Biochemist: The target is a bacterial GYD domain-containing protein.

Target sequence: MQFVILAEHSPELCPTSNAQVRALMKEGAKQIPDLARKLGLDIITIRVFGPDHVVLAVVEAQSIDAVRDFMFESRLIQWNTTRIHATYSMEEALAKSEALPTMF

Starting minibinder: MLTREELYERYMREMKAFFWKMDDRIDRRLKAKMFPLNVEMDAAFTAATGKSVYDPESLTVEEFDVFFELFEVFKRKVEEAVAESQQ

Structure prediction before any mutation:
Amino acid sequence: MQFVILAEHSPELCPTSNAQVRALMKEGAKQIPDLARKLGLDIITIRVFGPDHVVLAVVEAQSIDAVRDFMFESRLIQWNTTRIHATYSMEEALAKSEALPTMF
Amino acid sequence: MLTREELYERYMREMKAFFWKMDDRIDRRLKAKMFPLNVEMDAAFTAATGKSVYDPESLTVEEFDVFFELFEVFKRKVEEAVAESQQ
Repeated sequence: MQFVILAEHSPELCPTSNAQVRALMKEGAKQIPDLARKLGLDIITIRVFGPDHVVLAVVEAQSIDAVRDFMFESRLIQWNTTRIHATYSMEEALAKSEALPTMF
Repeated sequence: MLTREELYERYMREMKAFFWKMDDRIDRRLKAKMFPLNVEMDAAFTAATGKSVYDPESLTVEEFDVFFELFEVFKRKVEEAVAESQQ
């Protein structure tokens, strides 16, 4: 299942302006590939919305618990507020809509 | 008297539970108040042990005991900061 992670932080916690967060992010980035393998995650993409202080990630994982463990062990939760969303592909969404009666 | 492995599992359980509890309750502005308290806890632990609270695989039973004392202080300070901001 693909999960979308939206992580946002205040300007005070941005790696561009906070040396402690920058150091934490640099160290964590080295460990992310091994951590993803350990938790059975496949990282599809990570994108940064610089002016908005938002990180978007798309991951393939077997459960939301694996995604939450990833956010904790990567320490991303220490400097970001996160939202995790389970998603369907466009093909899956269309298939589901065809099976349901329309209301409008 | 818990084994090292039991203390490691307790560390993982309690740390994850607290961080996710706070992530559900606070916005990014309040997270900016929590982060310095987290750094303070780790600095105090490093001063006492020469290690980081975020390397639990390296910790001895005695070092987990130091961690859990500091973690209670950390949790209390975070809860107080959150309570003050939500009034």

Structural biologist: Every structure and outcome here is computed, with none measured in the lab.

Biochemist: The first candidate is Met15Tyr + Tyr54Trp. What do the original residues touch?

Structural biologist: Met15, in the binder's first helix, lies against the target's Phe72. Tyr54, in a loop, contacts target Arg75 and hydrogen-bonds to Gln78. The candidate comes out ahead in the prediction and becomes the reference. Tyr15 stays on Phe72, while Trp54 spans Phe72, Arg75 and Gln78. Broader aromatic coverage may help, though this pair cannot apportion credit.

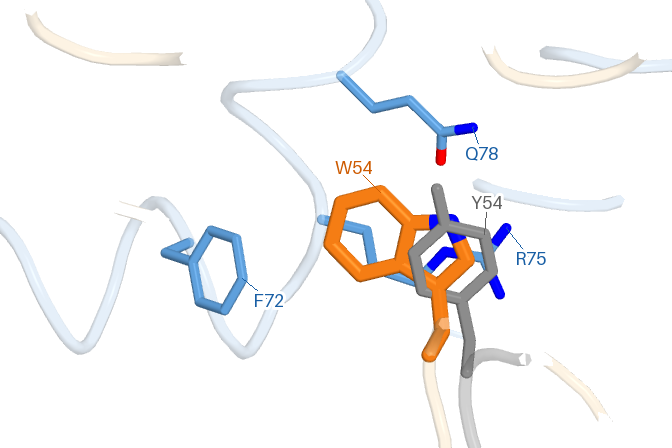
Tyr54Trp beside target Phe72, Arg75 and Gln78, with the old side chain gray, the new one orange and target residues blue. Only one of the repeated predictions is pictured each time, with dashes for its possible hydrogen bonds; the discussion ignores those that don't recur across predictions.

Biochemist: What about Trp54Tyr, reversing just that substitution?

Structural biologist: With the tryptophan gone from those target residues, predicted affinity falls. Tyrosine recovers the Gln78 hydrogen bond but misses Phe72, suggesting that the larger ring's reach matters more. Trp54 stays.

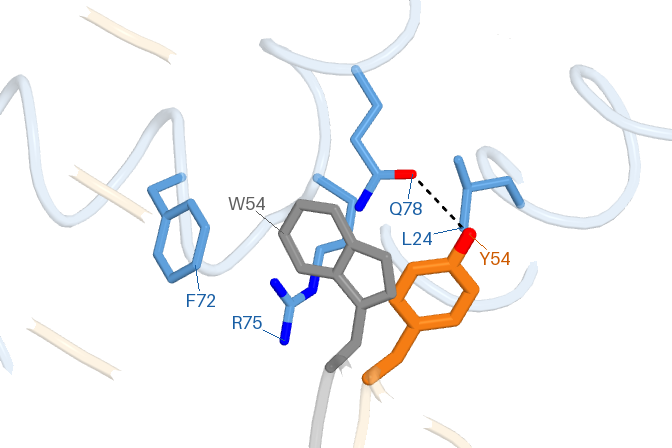
Trp54Tyr with target Leu24, Phe72, Arg75 and Gln78.

Biochemist: And Arg28Leu, in the second helix?

Structural biologist: Arg28 forms a salt bridge with target Glu8, touches His9 and Ser10, and hydrogen-bonds to Asp52's backbone and, through its own backbone, to Thr81. The modelled interaction gets much weaker. Leucine only rests against Glu8 and His9, so the lost polar bonds may be the cost in this reference.

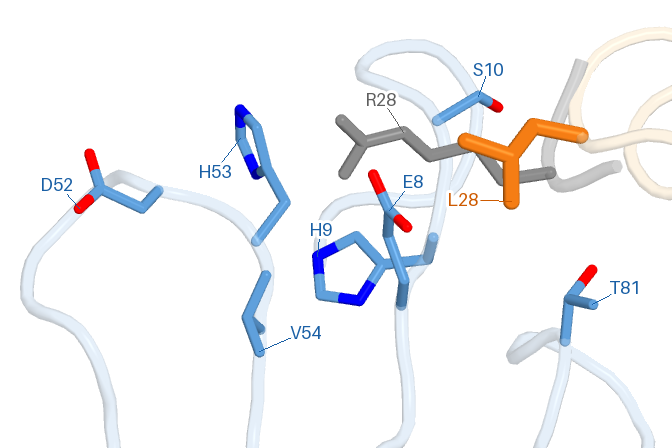
Arg28Leu with target Glu8, His9, Ser10, Asp52 and Thr81.

Biochemist: How does Asp23Asn fare?

Structural biologist: Asp23, in the first helix, contacts target Ile77 and Thr81 and hydrogen-bonds to Thr82's backbone and Arg83. Predicted binding is improved, making this the reference. Asparagine keeps the Thr82 bond, although the Arg83 bond and Arg28's bond to Thr81 disappear. A neutral amide may be easier to bury than a charged carboxylate.

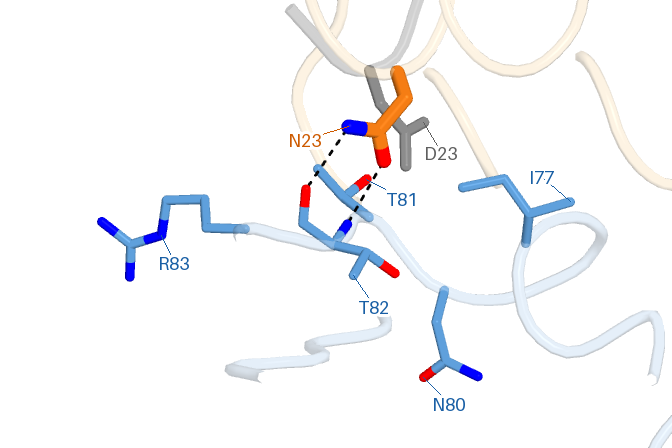
Asp23Asn with target Ile77, Thr81, Thr82 and Arg83.

Biochemist: Next comes Arg28Ser + Phe35Ser.

Structural biologist: Arg28 still pairs with target Glu8. Phe35, in the second helix, sits among target Leu13, Gln20, Val21, Gln78 and Trp79. The pair is predicted to destabilize the complex severely. Ser28 reaches only His9, while Ser35 touches Leu13 and bonds to Gln78's backbone. Either the vacated hydrophobic patch or the lost salt bridge could be responsible.

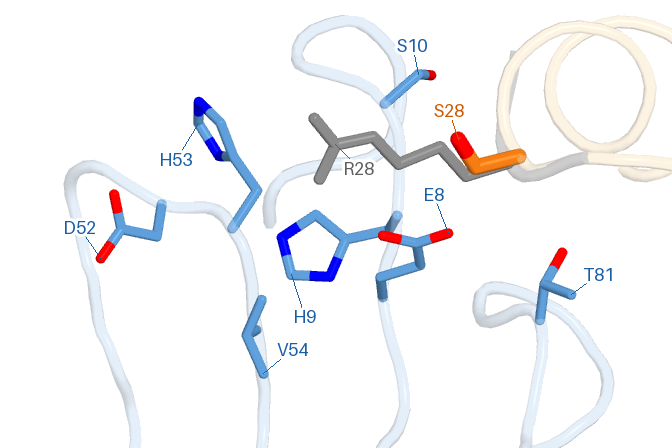
Arg28Ser with target Glu8, His9, Ser10 and Asp52.

Biochemist: What happens with Tyr15Leu + Lys31Thr?

Structural biologist: Tyr15 covers target Phe72, and Lys31, in the second helix, lies on Trp79 and hydrogen-bonds to Ile77's backbone. This one comes out behind in the prediction. Leu15 retains Phe72, while Thr31 bonds to Thr81 instead of Ile77. Threonine is probably too short to replace lysine, but both substitutions may contribute.

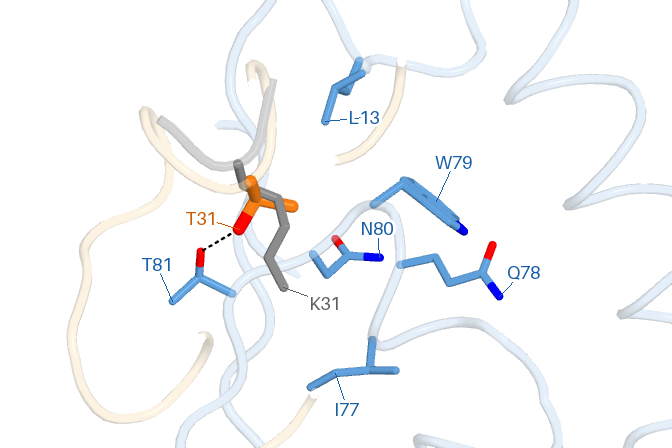
Lys31Thr with target Ile77, Trp79, Asn80 and Thr81.

Biochemist: And Lys31Asp + Phe35Ile?

Structural biologist: These neighbors both lean on target Trp79, with Lys31 also bonding to Ile77. Predicted affinity falls sharply. Asp31 touches only Leu13, while Ile35 keeps much of the patch but loses Gln20. An acid should be poorly suited to the backbone carbonyl that lysine bonds to, though the missing ring could also matter.

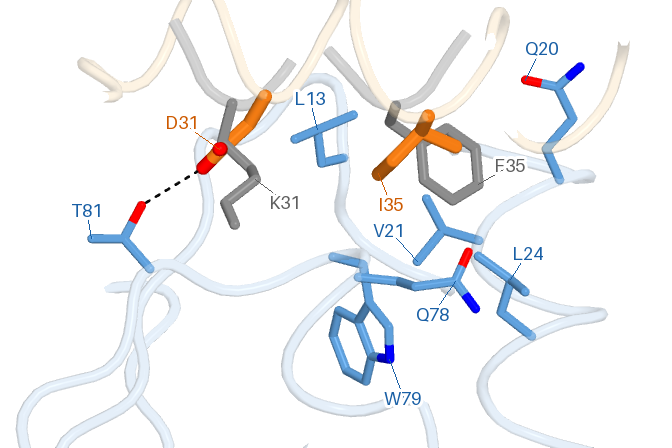
Lys31Asp + Phe35Ile with target Leu13, Gln20, Val21, Gln78 and Trp79.

Biochemist: What does Phe19Leu + Val39His do?

Structural biologist: Phe19, in the first helix, contacts target Phe72, Ile77 and Gln78, whereas Val39, in the second, only grazes Gln20. Predicted binding is reduced. His39 gains a hydrogen bond to Gln20, but Leu19 misses Gln78, and binder Asn38 loses its bond there too. Loosening around Gln78 may outweigh the gain.

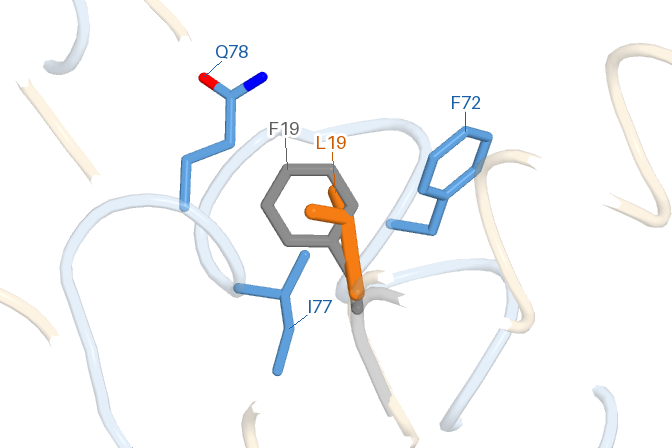
Phe19Leu with target Phe72, Ile77 and Gln78.

Biochemist: How about Trp54Leu?

Structural biologist: This replaces the ring spanning target Phe72, Arg75 and Gln78, and the candidate comes out far behind in the prediction. Leucine loses Gln78, and binder Tyr11 and Met12 slip off Phe72. Since tyrosine misses Phe72 and leucine misses Gln78, tryptophan's advantage seems to be covering both.

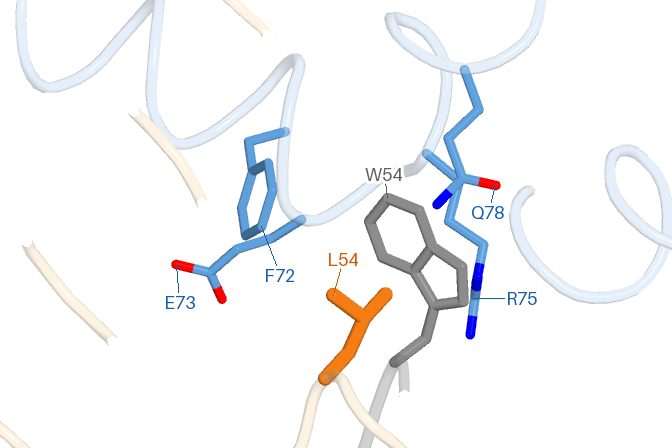
Trp54Leu with target Phe72, Arg75 and Gln78.

Biochemist: Then Met12Ile + Tyr15Lys, both in the first helix?

Structural biologist: Both original residues touch target Phe72, and Met12 also reaches Glu73. The modelled interaction gets weaker. Lys15 still meets Phe72, but Ile12 has no lasting contact. The shorter, branched side chain plausibly lacks methionine's reach, although the new charge may share the blame.

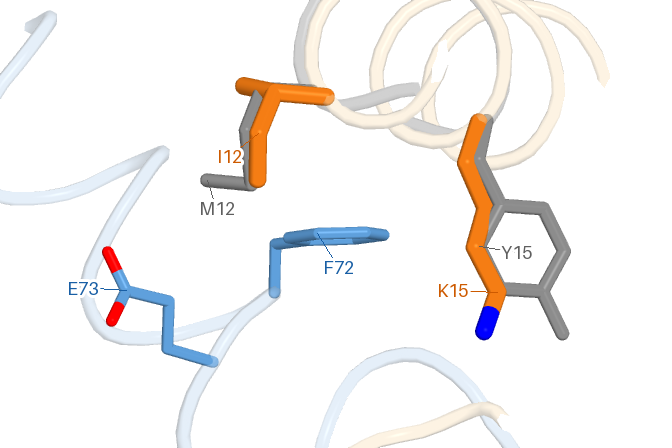
Met12Ile + Tyr15Lys with target Phe72 and Glu73.

Biochemist: What about Lys16Gln + Phe19Leu?

Structural biologist: Lys16 forms a salt bridge with target Asp69 and flanks Phe72 alongside Phe19. Here predicted affinity falls. Gln16 offers Asp69 only a neutral hydrogen bond, and Leu19 again misses Gln78. Both candidates with Leu19 trail, which hints that the ring matters, but neither isolates it.

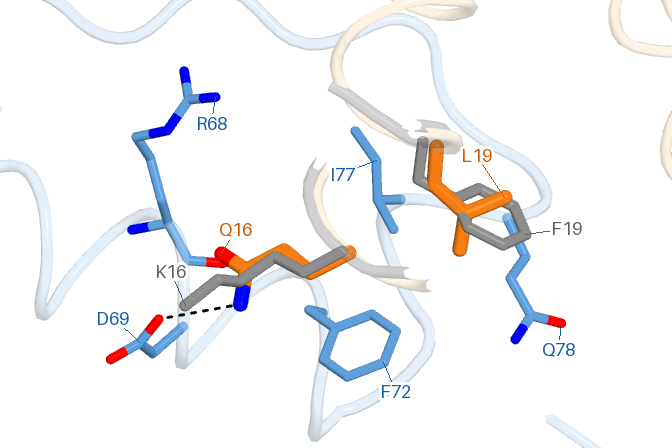
Lys16Gln + Phe19Leu with target Asp69, Phe72, Ile77 and Gln78.

Biochemist: And Tyr15Gln alone?

Structural biologist: Tyr15's partner is target Phe72. Predicted binding is essentially unchanged, and the reference keeps tyrosine. Glutamine touches Phe72 too, as does every residue tried here, so this position apparently needs no aromatic ring.

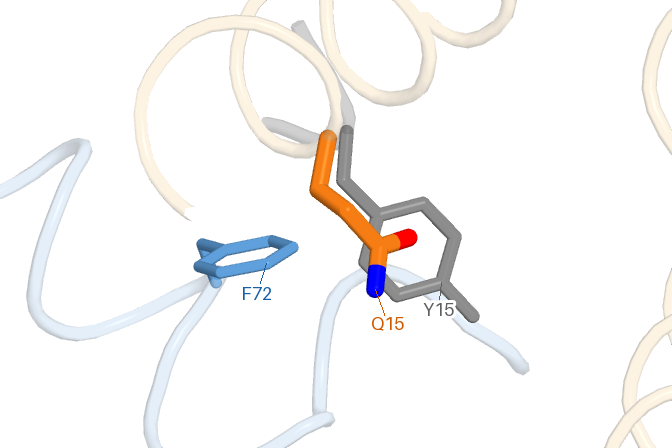
Tyr15Gln with target Phe72.

Biochemist: What is the effect of Phe35Ala?

Structural biologist: Phe35 fills the patch between target Leu13, Gln20, Val21, Gln78 and Trp79. The substitution is predicted to destabilize the complex greatly. Alanine retains only Leu13, and contacts elsewhere hold, which points to the ring's buried surface as an anchor. Losing it might alone explain the Ser35 candidate.

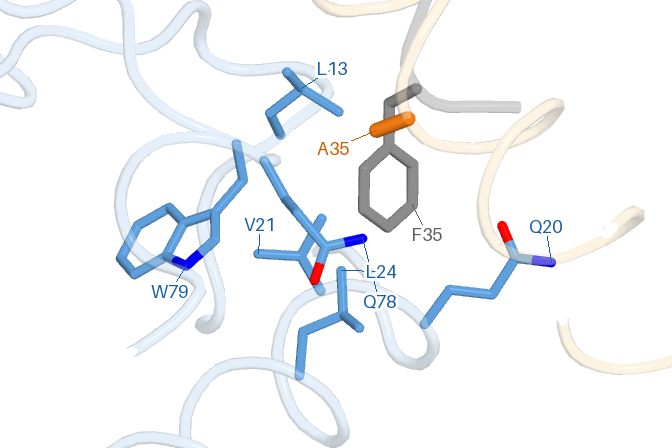
Phe35Ala with target Leu13, Gln20, Val21, Gln78 and Trp79.

Biochemist: How does Lys31Arg compare?

Structural biologist: Lys31 lies along target Trp79 and bonds to Ile77's backbone. The candidate comes out about level in the prediction, so lysine stays. Arginine preserves both interactions and adds a Thr81 hydrogen bond without evident benefit. Either long, positive side chain seems to serve.

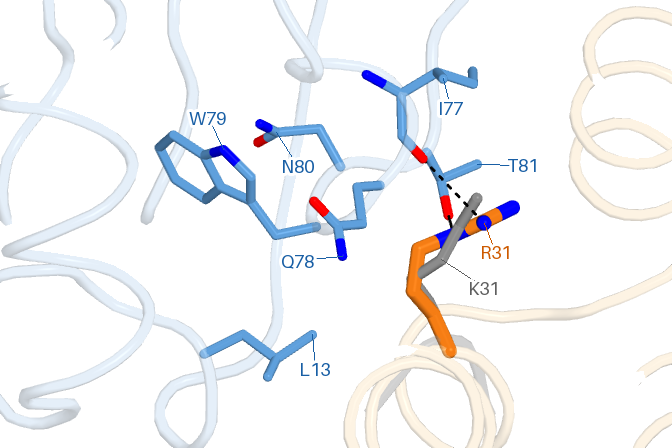
Lys31Arg with target Ile77, Trp79, Asn80 and Thr81.

Biochemist: And Asn23Leu?

Structural biologist: Asn23 nestles against target Ile77, Thr81 and Thr82, hydrogen-bonding to Thr82's backbone. Predicted binding is greatly reduced. Leucine has the same neighbors but cannot make that bond, probably leaving a polar backbone group buried without a partner.

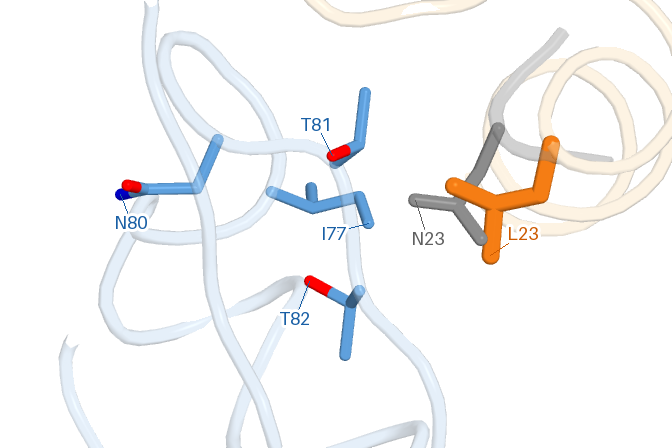
Asn23Leu with target Ile77, Thr81 and Thr82.

Biochemist: What about Asn23Phe at the same site?

Structural biologist: With a ring replacing the amide that bonds to target Thr82, the modelled interaction gets far weaker. Phenylalanine contacts Thr82 and Arg83, losing Ile77, Thr81 and the hydrogen bond. Extra bulk apparently cannot replace a compact polar group.

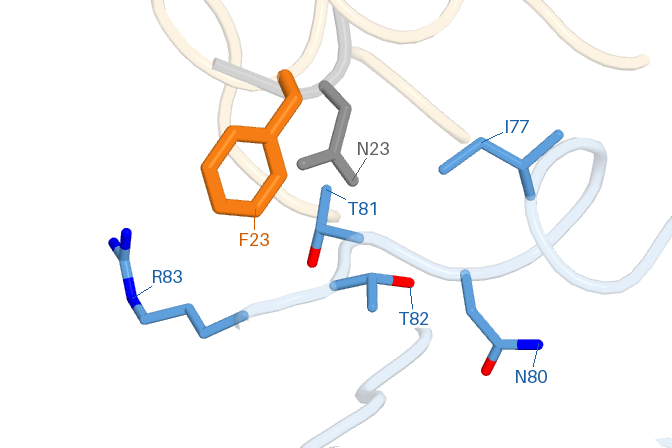
Asn23Phe with target Ile77, Thr81, Thr82 and Arg83.

Biochemist: Now Arg28Leu returns, on the reference carrying Asn23.

Structural biologist: Arg28 has its salt bridge to target Glu8, contacts with His9 and Ser10, and the Asp52 backbone bond. Predicted affinity rises, and this becomes the reference. Leu28 settles against Glu8 and Thr81, and binder Ile26 now meets Thr81 and Arg83. The earlier Leu28 candidate differs only in having Asp23, so the effect depends on position 23. Perhaps asparagine permits this repacking, or arginine is needed only to offset the aspartate's charge; the contacts don't settle it.

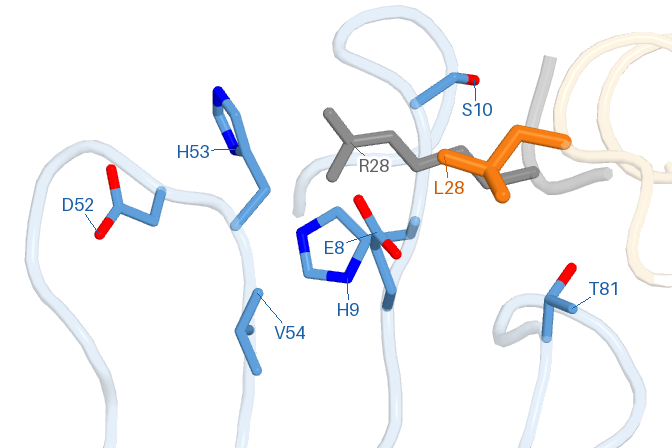
Arg28Leu with target Glu8, His9, Ser10, Asp52 and Thr81.

Biochemist: What happens with Lys16Phe + Asn38Ser?

Structural biologist: Lys16 pairs with target Asp69 and touches Phe72, while Asn38, in the second helix, hydrogen-bonds to Gln78. The candidate comes out behind in the prediction. Ser38 keeps its bond, and Phe16 contacts Arg68, Asp69 and Phe72 without a salt bridge. That loss is a plausible cause, but it isn't isolated, and binder Ile26 also leaves the target.

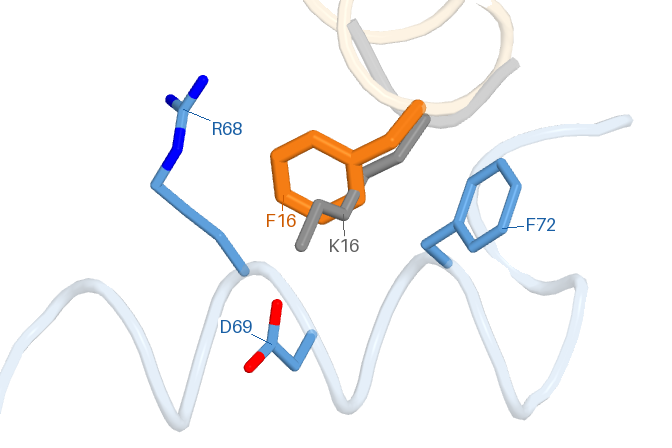
Lys16Phe with target Arg68, Asp69 and Phe72.

Biochemist: Which design is best overall?

Structural biologist: The one carrying Met15Tyr + Asp23Asn + Arg28Leu + Tyr54Trp, which comes out far ahead of the start in the prediction, with a confidently modelled interface.

Final sequence: MLTREELYERYMREYKAFFWKMNDRIDLRLKAKMFPLNVEMDAAFTAATGKSVWDPESLTVEEFDVFFELFEVFKRKVEEAVAESQQ

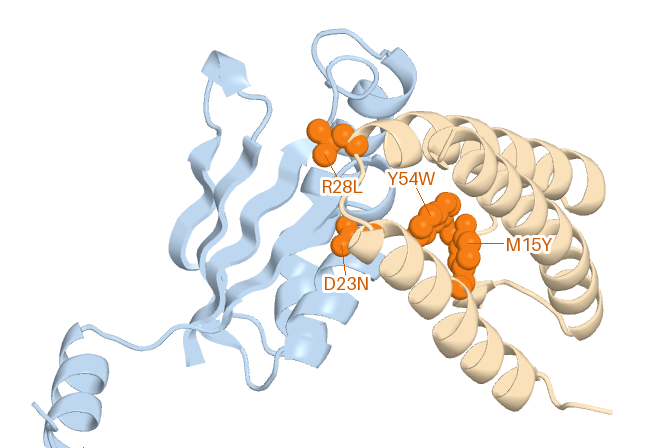
The whole final complex, with the target pale blue, the binder pale orange and side chains that differ from the start as orange spheres.

Biochemist: So what does this target want from a binder?

Structural biologist: The predictions favor large aromatic residues at binder positions 35 and 54: phenylalanine on the target's Leu13, Val21 and Trp79 patch, and tryptophan across Phe72, Arg75 and Gln78. At 23 they favor a small, neutral hydrogen-bonding partner for target Thr82's backbone. Leucine is preferred at 28 with Asn23, but arginine with Asp23.

Position 31 accepts lysine or arginine, reaching the target's Ile77 backbone, and 15 tolerates glutamine as well as tyrosine. Paired substitutions more tentatively support keeping binder Met12 and Phe19 on target Phe72, and Lys16 opposite Asp69. Binder Trp20 lies against target Arg68, Met71, Ile77 and Ile84, but is never varied.

The predictions argue against shrinking the side chains at 35 or 54, putting a hydrophobic residue at 23 and, less certainly, placing a short or acidic one at 31.